# Mutational analysis of a minibinder against an oyster C-type lectin domain

The target was a C-type lectin domain-containing protein from the oyster family, Ostreidae, and the sequence used may represent one domain of it. The site examined comprised a helix and the neighbouring loops and strand. All structures and outcomes below reflect how a predictive model saw the interface, and none was measured in a laboratory.

Target sequence: MIRTIGCLFNLLHIAFGCLIGWTPFNTSCYHLSGESTSWMDAMKMCEMRGAYLAHVDAASEDDFITSLMKTNGVHNVWLGGSDWSVEGQWVWEPEGTPFQYSRFSSGKPDNKNGENCLVKQAHHHYHWNDNDCDDHNAYICENRNNLGNPAVG

Starting binder: MSGKTIAERIADQERAAAQLLREAEKVRNNPGYSPELKAFHLSPLDRFYRINQAELRELRREAAAQ

Here is the predicted structure of the unmutated complex.
Amino acid sequence: MIRTIGCLFNLLHIAFGCLIGWTPFNTSCYHLSGESTSWMDAMKMCEMRGAYLAHVDAASEDDFITSLMKTNGVHNVWLGGSDWSVEGQWVWEPEGTPFQYSRFSSGKPDNKNGENCLVKQAHHHYHWNDNDCDDHNAYICENRNNLGNPAVG
Amino acid sequence: MSGKTIAERIADQERAAAQLLREAEKVRNNPGYSPELKAFHLSPLDRFYRINQAELRELRREAAAQ
């Protein structure tokens, strides 16, 4: 039956979830990088993997990313936020959507010295900071684990 | 809005524009990037800069209307 084959394909897609080396949370898959790069390079490395720098839309997602950092001994990660396009207006890139949730450290962002890129830092209790985009940090890629995104494995 | 004046918003926008141009220069001068990676990394900087300049034009228009 042709429909039986279609059902098996859908079941296999659901059953496999995230790619090898990616960790599921809610409806997304996450990859913590093994290397440190500039924010721009991190964004491009995620895009080359068919993903984007992580967008953090809820406290539970922020807590999950904290656990990834702790498990892997990583102290700083780039997230997908920037105010490159309009200074002082933080958005998730590449779409440019406003933050609905934020976890900036007290007094941040201070928008000093052209710090335009979003970093999550262990030494700030894993809260967020605006940072020089040329600094080198690890990064977290996010890929939506939904019907439009093929899983491997 | 953080309560900044139009003039302060213009200055902040101009500062971000200057940083975007410096980041683009770093990409162009990176000896570790292939021409393909340079083009790839320059693409989003160009987009950010175009949006930045559009916002700057709006701010300057608003300032002139005061």

The starting design, a 66-residue minibinder with two main helices, had no reliably predicted position on the target. Each mutant was made from the best design so far and compared with it.

## Glu55Asp

Shortening Glu55 to aspartate in the binder's second helix was computed to be unfavorable. Neither version docked convincingly, so no contact explained the difference.

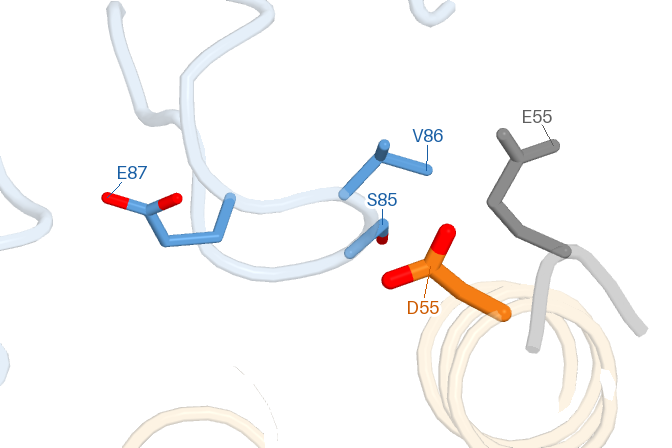
Glu55Asp near target Ser85, Val86 and Glu87, with the old side chain gray, the new one orange and target residues blue. Throughout, dashed lines are the polar contacts of just the one model drawn; the discussion ignores those that don't recur across predictions.

## Arg47Leu

Arg47Leu, in the same helix, scored below the starting design. It exchanged a positive charge for a hydrophobic group, but the placement remained too uncertain to interpret.

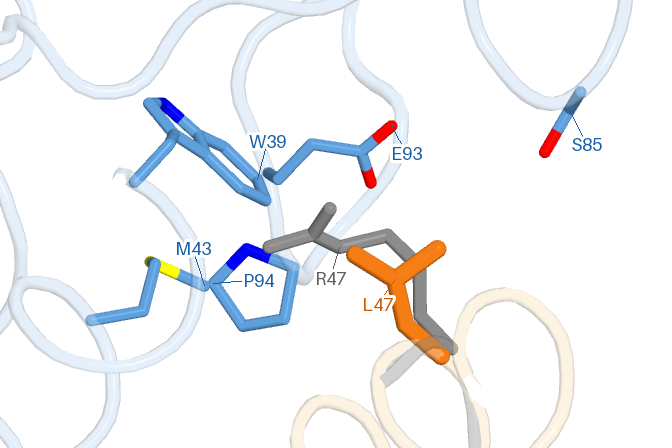
Arg47Leu near target Trp39, Glu93 and Pro94, with the old binder overlaid on the new pose.

## Leu37Lys

Leu37Lys, early in the second helix, left predicted binding about the same. The lysine found no consistent partner on the target, and the starting design was retained.

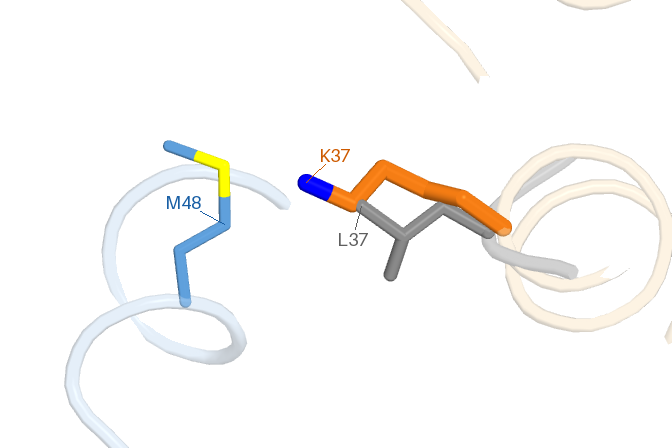
Leu37Lys near target Met48, with the old binder overlaid on the new pose.

## Ala16Leu

With Ala16Leu, in the first helix, the modelled interaction got weaker. The added hydrophobic bulk did not settle the binder into a defined position.

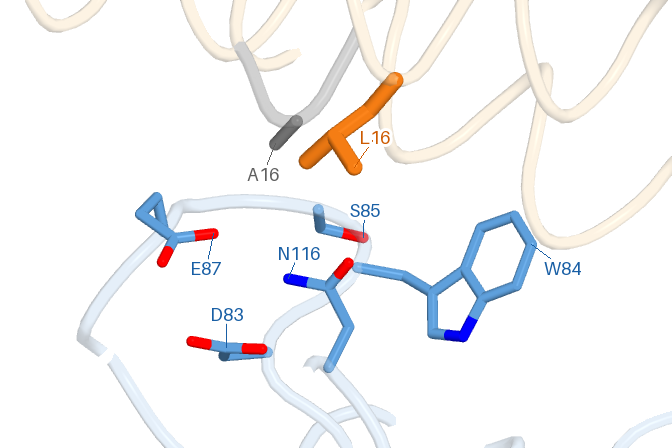
Ala16Leu beside target Asp83, Trp84, Glu87 and Asn116.

## Ala16Lys

Ala16Lys was predicted to strengthen binding greatly and became the best design so far. The binder now had a defined pose, in which Lys16 formed salt bridges with target Asp83 and Glu87 and hydrogen bonds to Asn116 and the Asp83 backbone. It also packed against Asp83, Val86 and Glu87. A long side chain ending in a positive charge suits such a cluster of oxygen atoms, which probably explained why lysine anchored the helix where alanine and leucine had not.

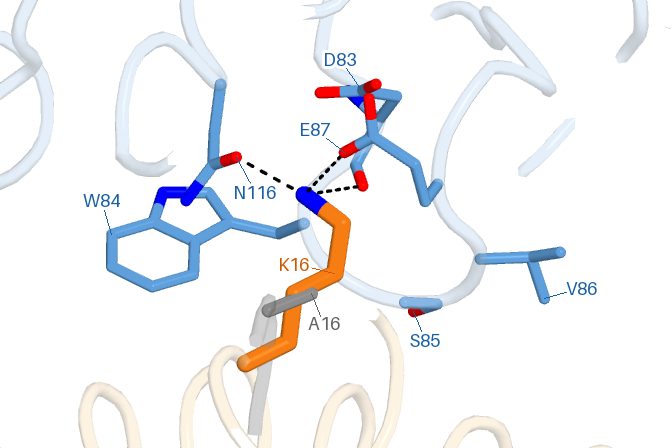
Ala16Lys beside target Asp83, Val86, Glu87 and Asn116.

## Gln19Trp

Gln19Trp, one helical turn further along, scored far below the Lys16 design. Gln19 had rested against target Trp84 and hydrogen-bonded to Asn116, whereas the mutant could no longer be placed with confidence. The large indole may have been too bulky for this space.

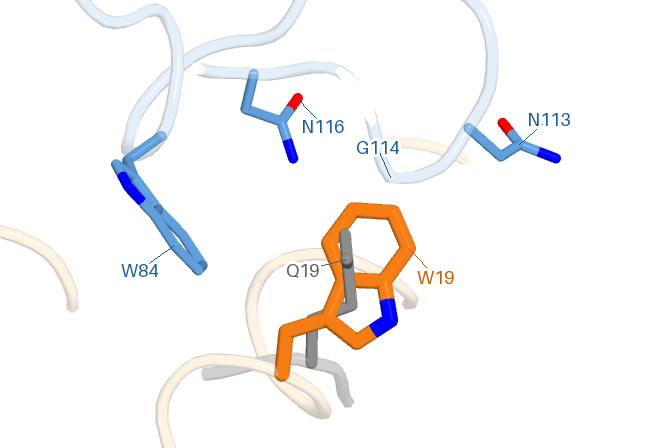
Gln19Trp beside target Trp84, Asn113, Gly114 and Asn116.

## Gln19Thr

The modelled interaction got weaker with Gln19Thr. Threonine preserved the packing on target Trp84 but lost the hydrogen bond to Asn116, presumably because it was too short. Glutamine, which offered both reach and a polar tip, was kept.

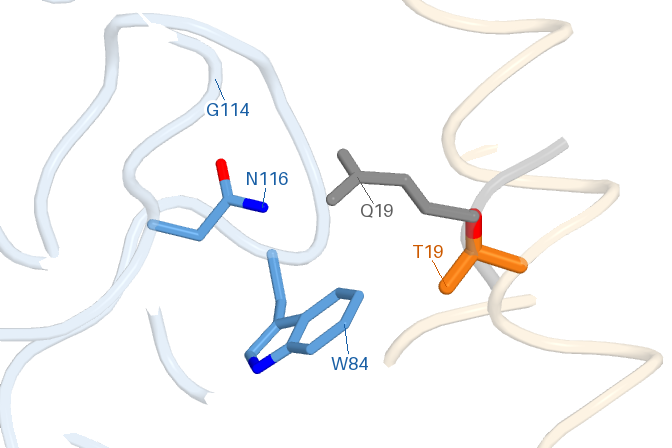
Gln19Thr beside target Trp84, Gly114 and Asn116.

## Lys16Phe

Lys16Phe was computed to be highly unfavorable. The defined pose disappeared along with the lysine's salt bridges and hydrogen bonds, none of which a phenyl ring can supply. Like the earlier leucine, it suggested that hydrophobic bulk was a poor match for the target's acidic loop.

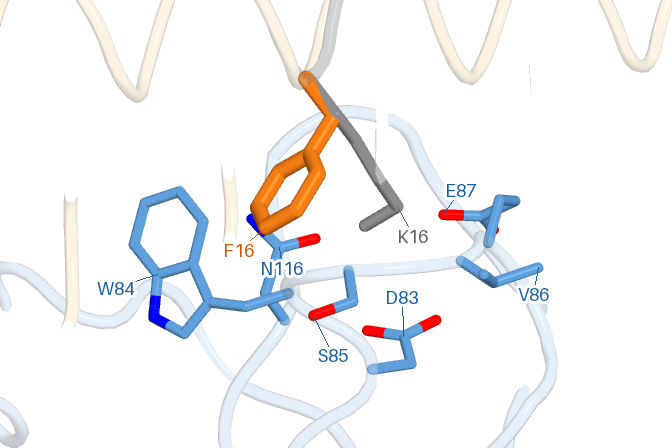
Lys16Phe beside target Asp83, Glu87 and Asn116, with the mutant overlaid on the earlier design's pose.

## Glu55Asp revisited

Introduced into the Lys16 design, Glu55Asp was predicted to strengthen binding and was carried forward. Both acids packed against target Val86, but the contacts changed elsewhere: binder Asn52 gained a hydrogen bond to the backbone of target Ser85, while binder Arg15 lost one to target Asn113. The shorter side chain may have let the second helix sit more closely against the loop. Its opposite effect in the starting design suggested that this adjustment helped only once the binder was anchored.

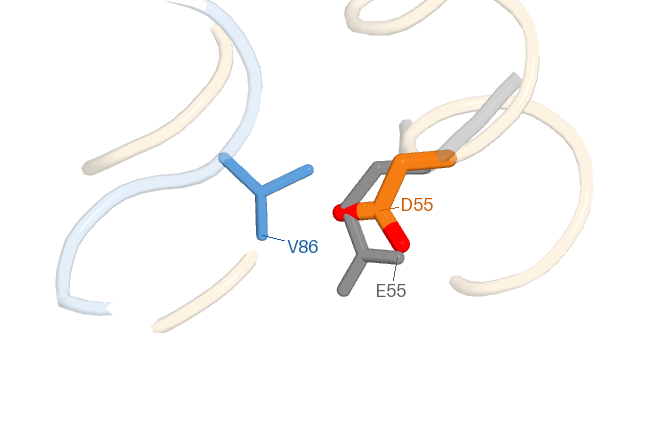
Glu55Asp beside target Val86.

## Arg47His

With Arg47His, the modelled interaction became much weaker. Arg47 had formed a salt bridge with target Glu93, packed on Pro94 and hydrogen-bonded to its backbone. Histidine, shorter and mostly neutral, only grazed Pro94, and the backbone of binder Phe40 also lost a hydrogen bond to target Lys44. The position appeared to need arginine's length and charge.

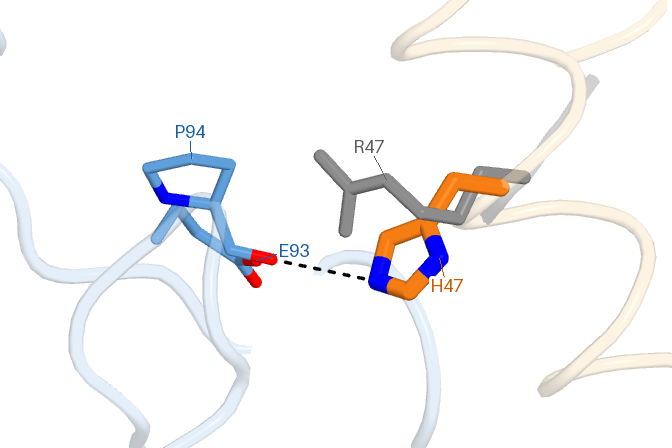
Arg47His beside target Glu93 and Pro94.

## Pro44Gln

Pro44Gln, within the second helix, scored far above the best design so far and replaced it. Proline had contacted target Met43 and Lys44, whereas glutamine lay against Met40 and Met43. Binder Phe40 gained packing on those same methionines, and binder Leu37 on target Lys44. In exchange, Phe40 gave up its contact with target Met48, and Lys16 its contact with Val86; the Phe40 backbone hydrogen bond to Lys44 was also lost.

Proline lacks the backbone amide hydrogen that a regular helix requires. Its removal may therefore have reseated this segment on the methionines, although that effect could not be separated from glutamine's own packing.

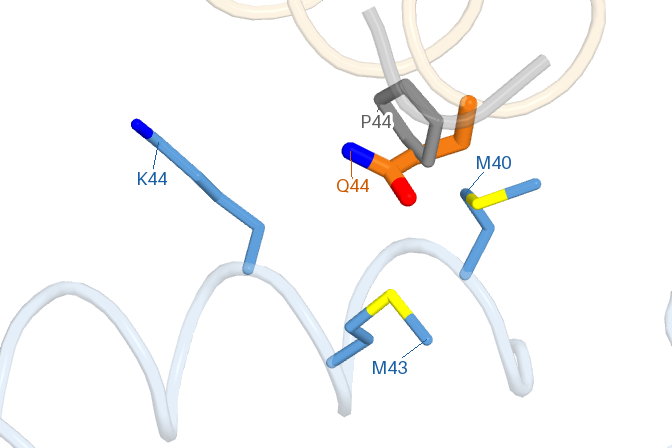
Pro44Gln beside target Met40, Met43 and Lys44.

## Leu37Asn

Leu37Asn made no appreciable difference to predicted binding and was not kept. Asparagine touched target Lys44 as leucine had, implying that this contact did not require a hydrophobic residue.

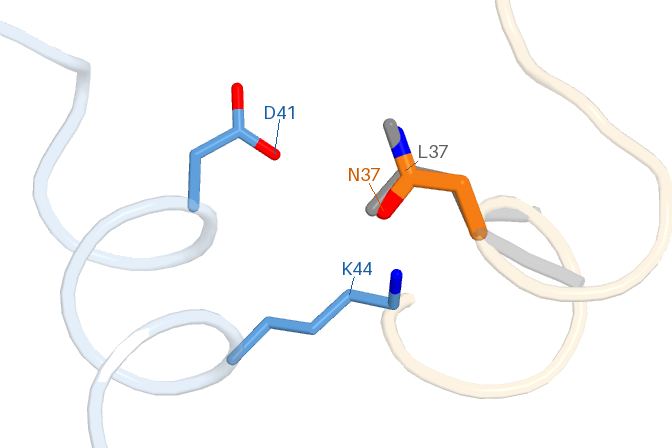
Leu37Asn beside target Asp41 and Lys44.

## Leu37Met

Leu37Met scored about level with the best design so far. Methionine maintained the packing on target Lys44, and binder Tyr33 gained packing and a hydrogen bond with target Asp41. These additions brought no clear computed benefit, so leucine stayed.

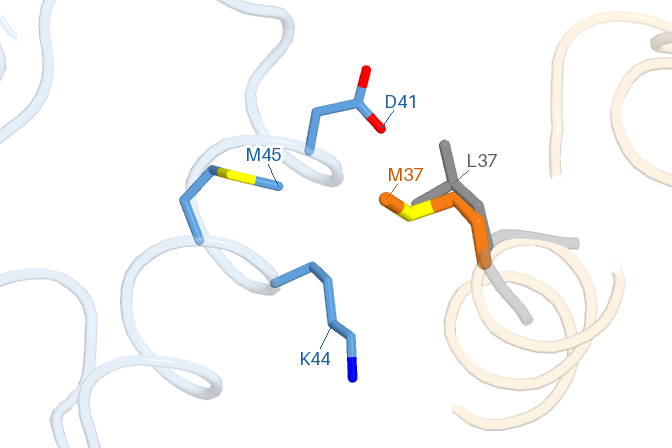
Leu37Met beside target Asp41, Lys44 and Met45.

## Phe40Tyr

The modelled interaction was essentially unchanged by Phe40Tyr, which was not adopted. Tyrosine kept the ring's contacts with target Met40, Met43 and Lys44 and extended to Glu47. The shared aromatic ring seemed to do the useful work, with the hydroxyl merely tolerated.

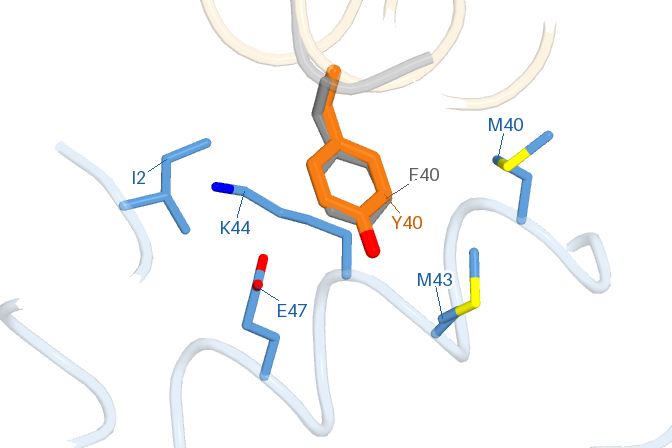
Phe40Tyr beside target Met40, Met43, Lys44 and Glu47.

## Lys16His

Lys16His was predicted to weaken binding. Histidine still packed on target Trp84 and Glu87, and it hydrogen-bonded to Glu87, Asn116 and the backbones of Asp83 and Trp84. Binder Arg15 also regained its bond to target Asn113. The salt bridges with Asp83 and Glu87 were gone, however, suggesting that hydrogen bonds could hold the pose but not fully replace the positive charge.

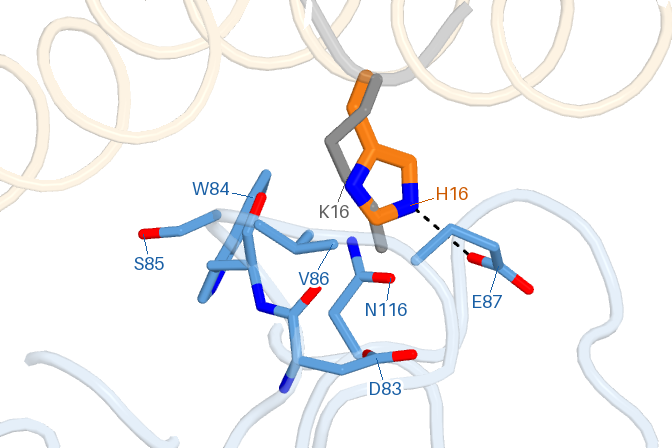
Lys16His beside target Asp83, Trp84, Glu87 and Asn116.

## Lys4Tyr

Lys4Tyr, in the binder's N-terminal loop, was computed to be roughly neutral and was not retained. Lysine had no persistent target contact and tyrosine only brushed target Asn111, consistent with a position outside the main interface.

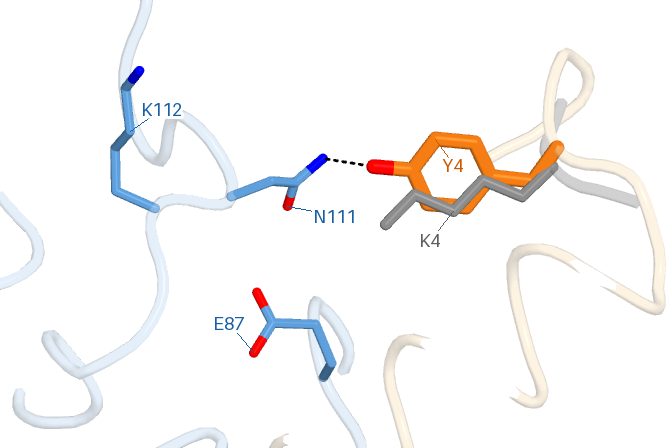
Lys4Tyr near target Glu87, Asn111 and Lys112.

## Leu37Lys revisited

Leu37Lys again left predicted binding about the same, and leucine was kept. This time lysine formed a salt bridge with target Asp41 while packing on target Lys44. An exposed ion pair competes with water, and the nearby like charge may have offset any gain.

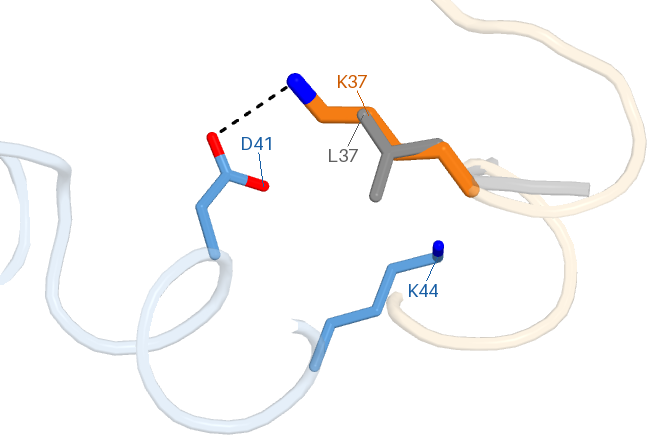
Leu37Lys beside target Asp41 and Lys44.

## The resulting design

The best design overall carried Ala16Lys/Pro44Gln/Glu55Asp. It scored far above the starting design, and its interface was predicted with confidence.

Final binder: MSGKTIAERIADQERKAAQLLREAEKVRNNPGYSPELKAFHLSQLDRFYRINQADLRELRREAAAQ

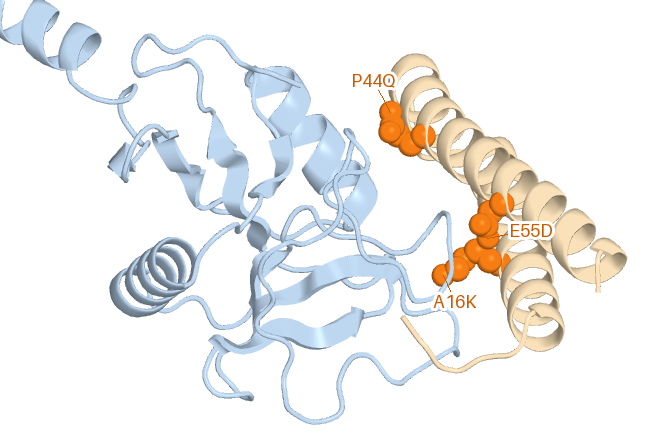
The final complex, with the target pale blue, the binder pale orange and the side chains of Ala16Lys/Pro44Gln/Glu55Asp as orange spheres.

## What the predictions favored at this site

The predictions favored long, positively charged side chains at two binder positions: Lys16, facing target Asp83, Glu87 and Asn116, and Arg47, facing target Glu93 and Pro94. Histidine and hydrophobic replacements were computed to be unfavorable at both. Position 19 was best served by glutamine, which lay on target Trp84 and reached Asn116; neither short threonine nor bulky tryptophan substituted for it.

Against target Met40 and Met43, the models favored glutamine over proline at binder position 44 and accepted either phenylalanine or tyrosine at position 40. Aspartate was preferred at position 55, beside target Val86, but only in the anchored binder. Binder Leu20 and Phe48 also packed on target Trp84, and binder Lys26 and Glu36 paired with target Asp134 and Lys44, respectively, although these positions were not tested.

Mutations at binder positions 4 and 37 offered little, even when they added contacts. The predictions instead favored preserving the charges at 16 and 47, keeping a long polar side chain at 19 and avoiding proline at 44.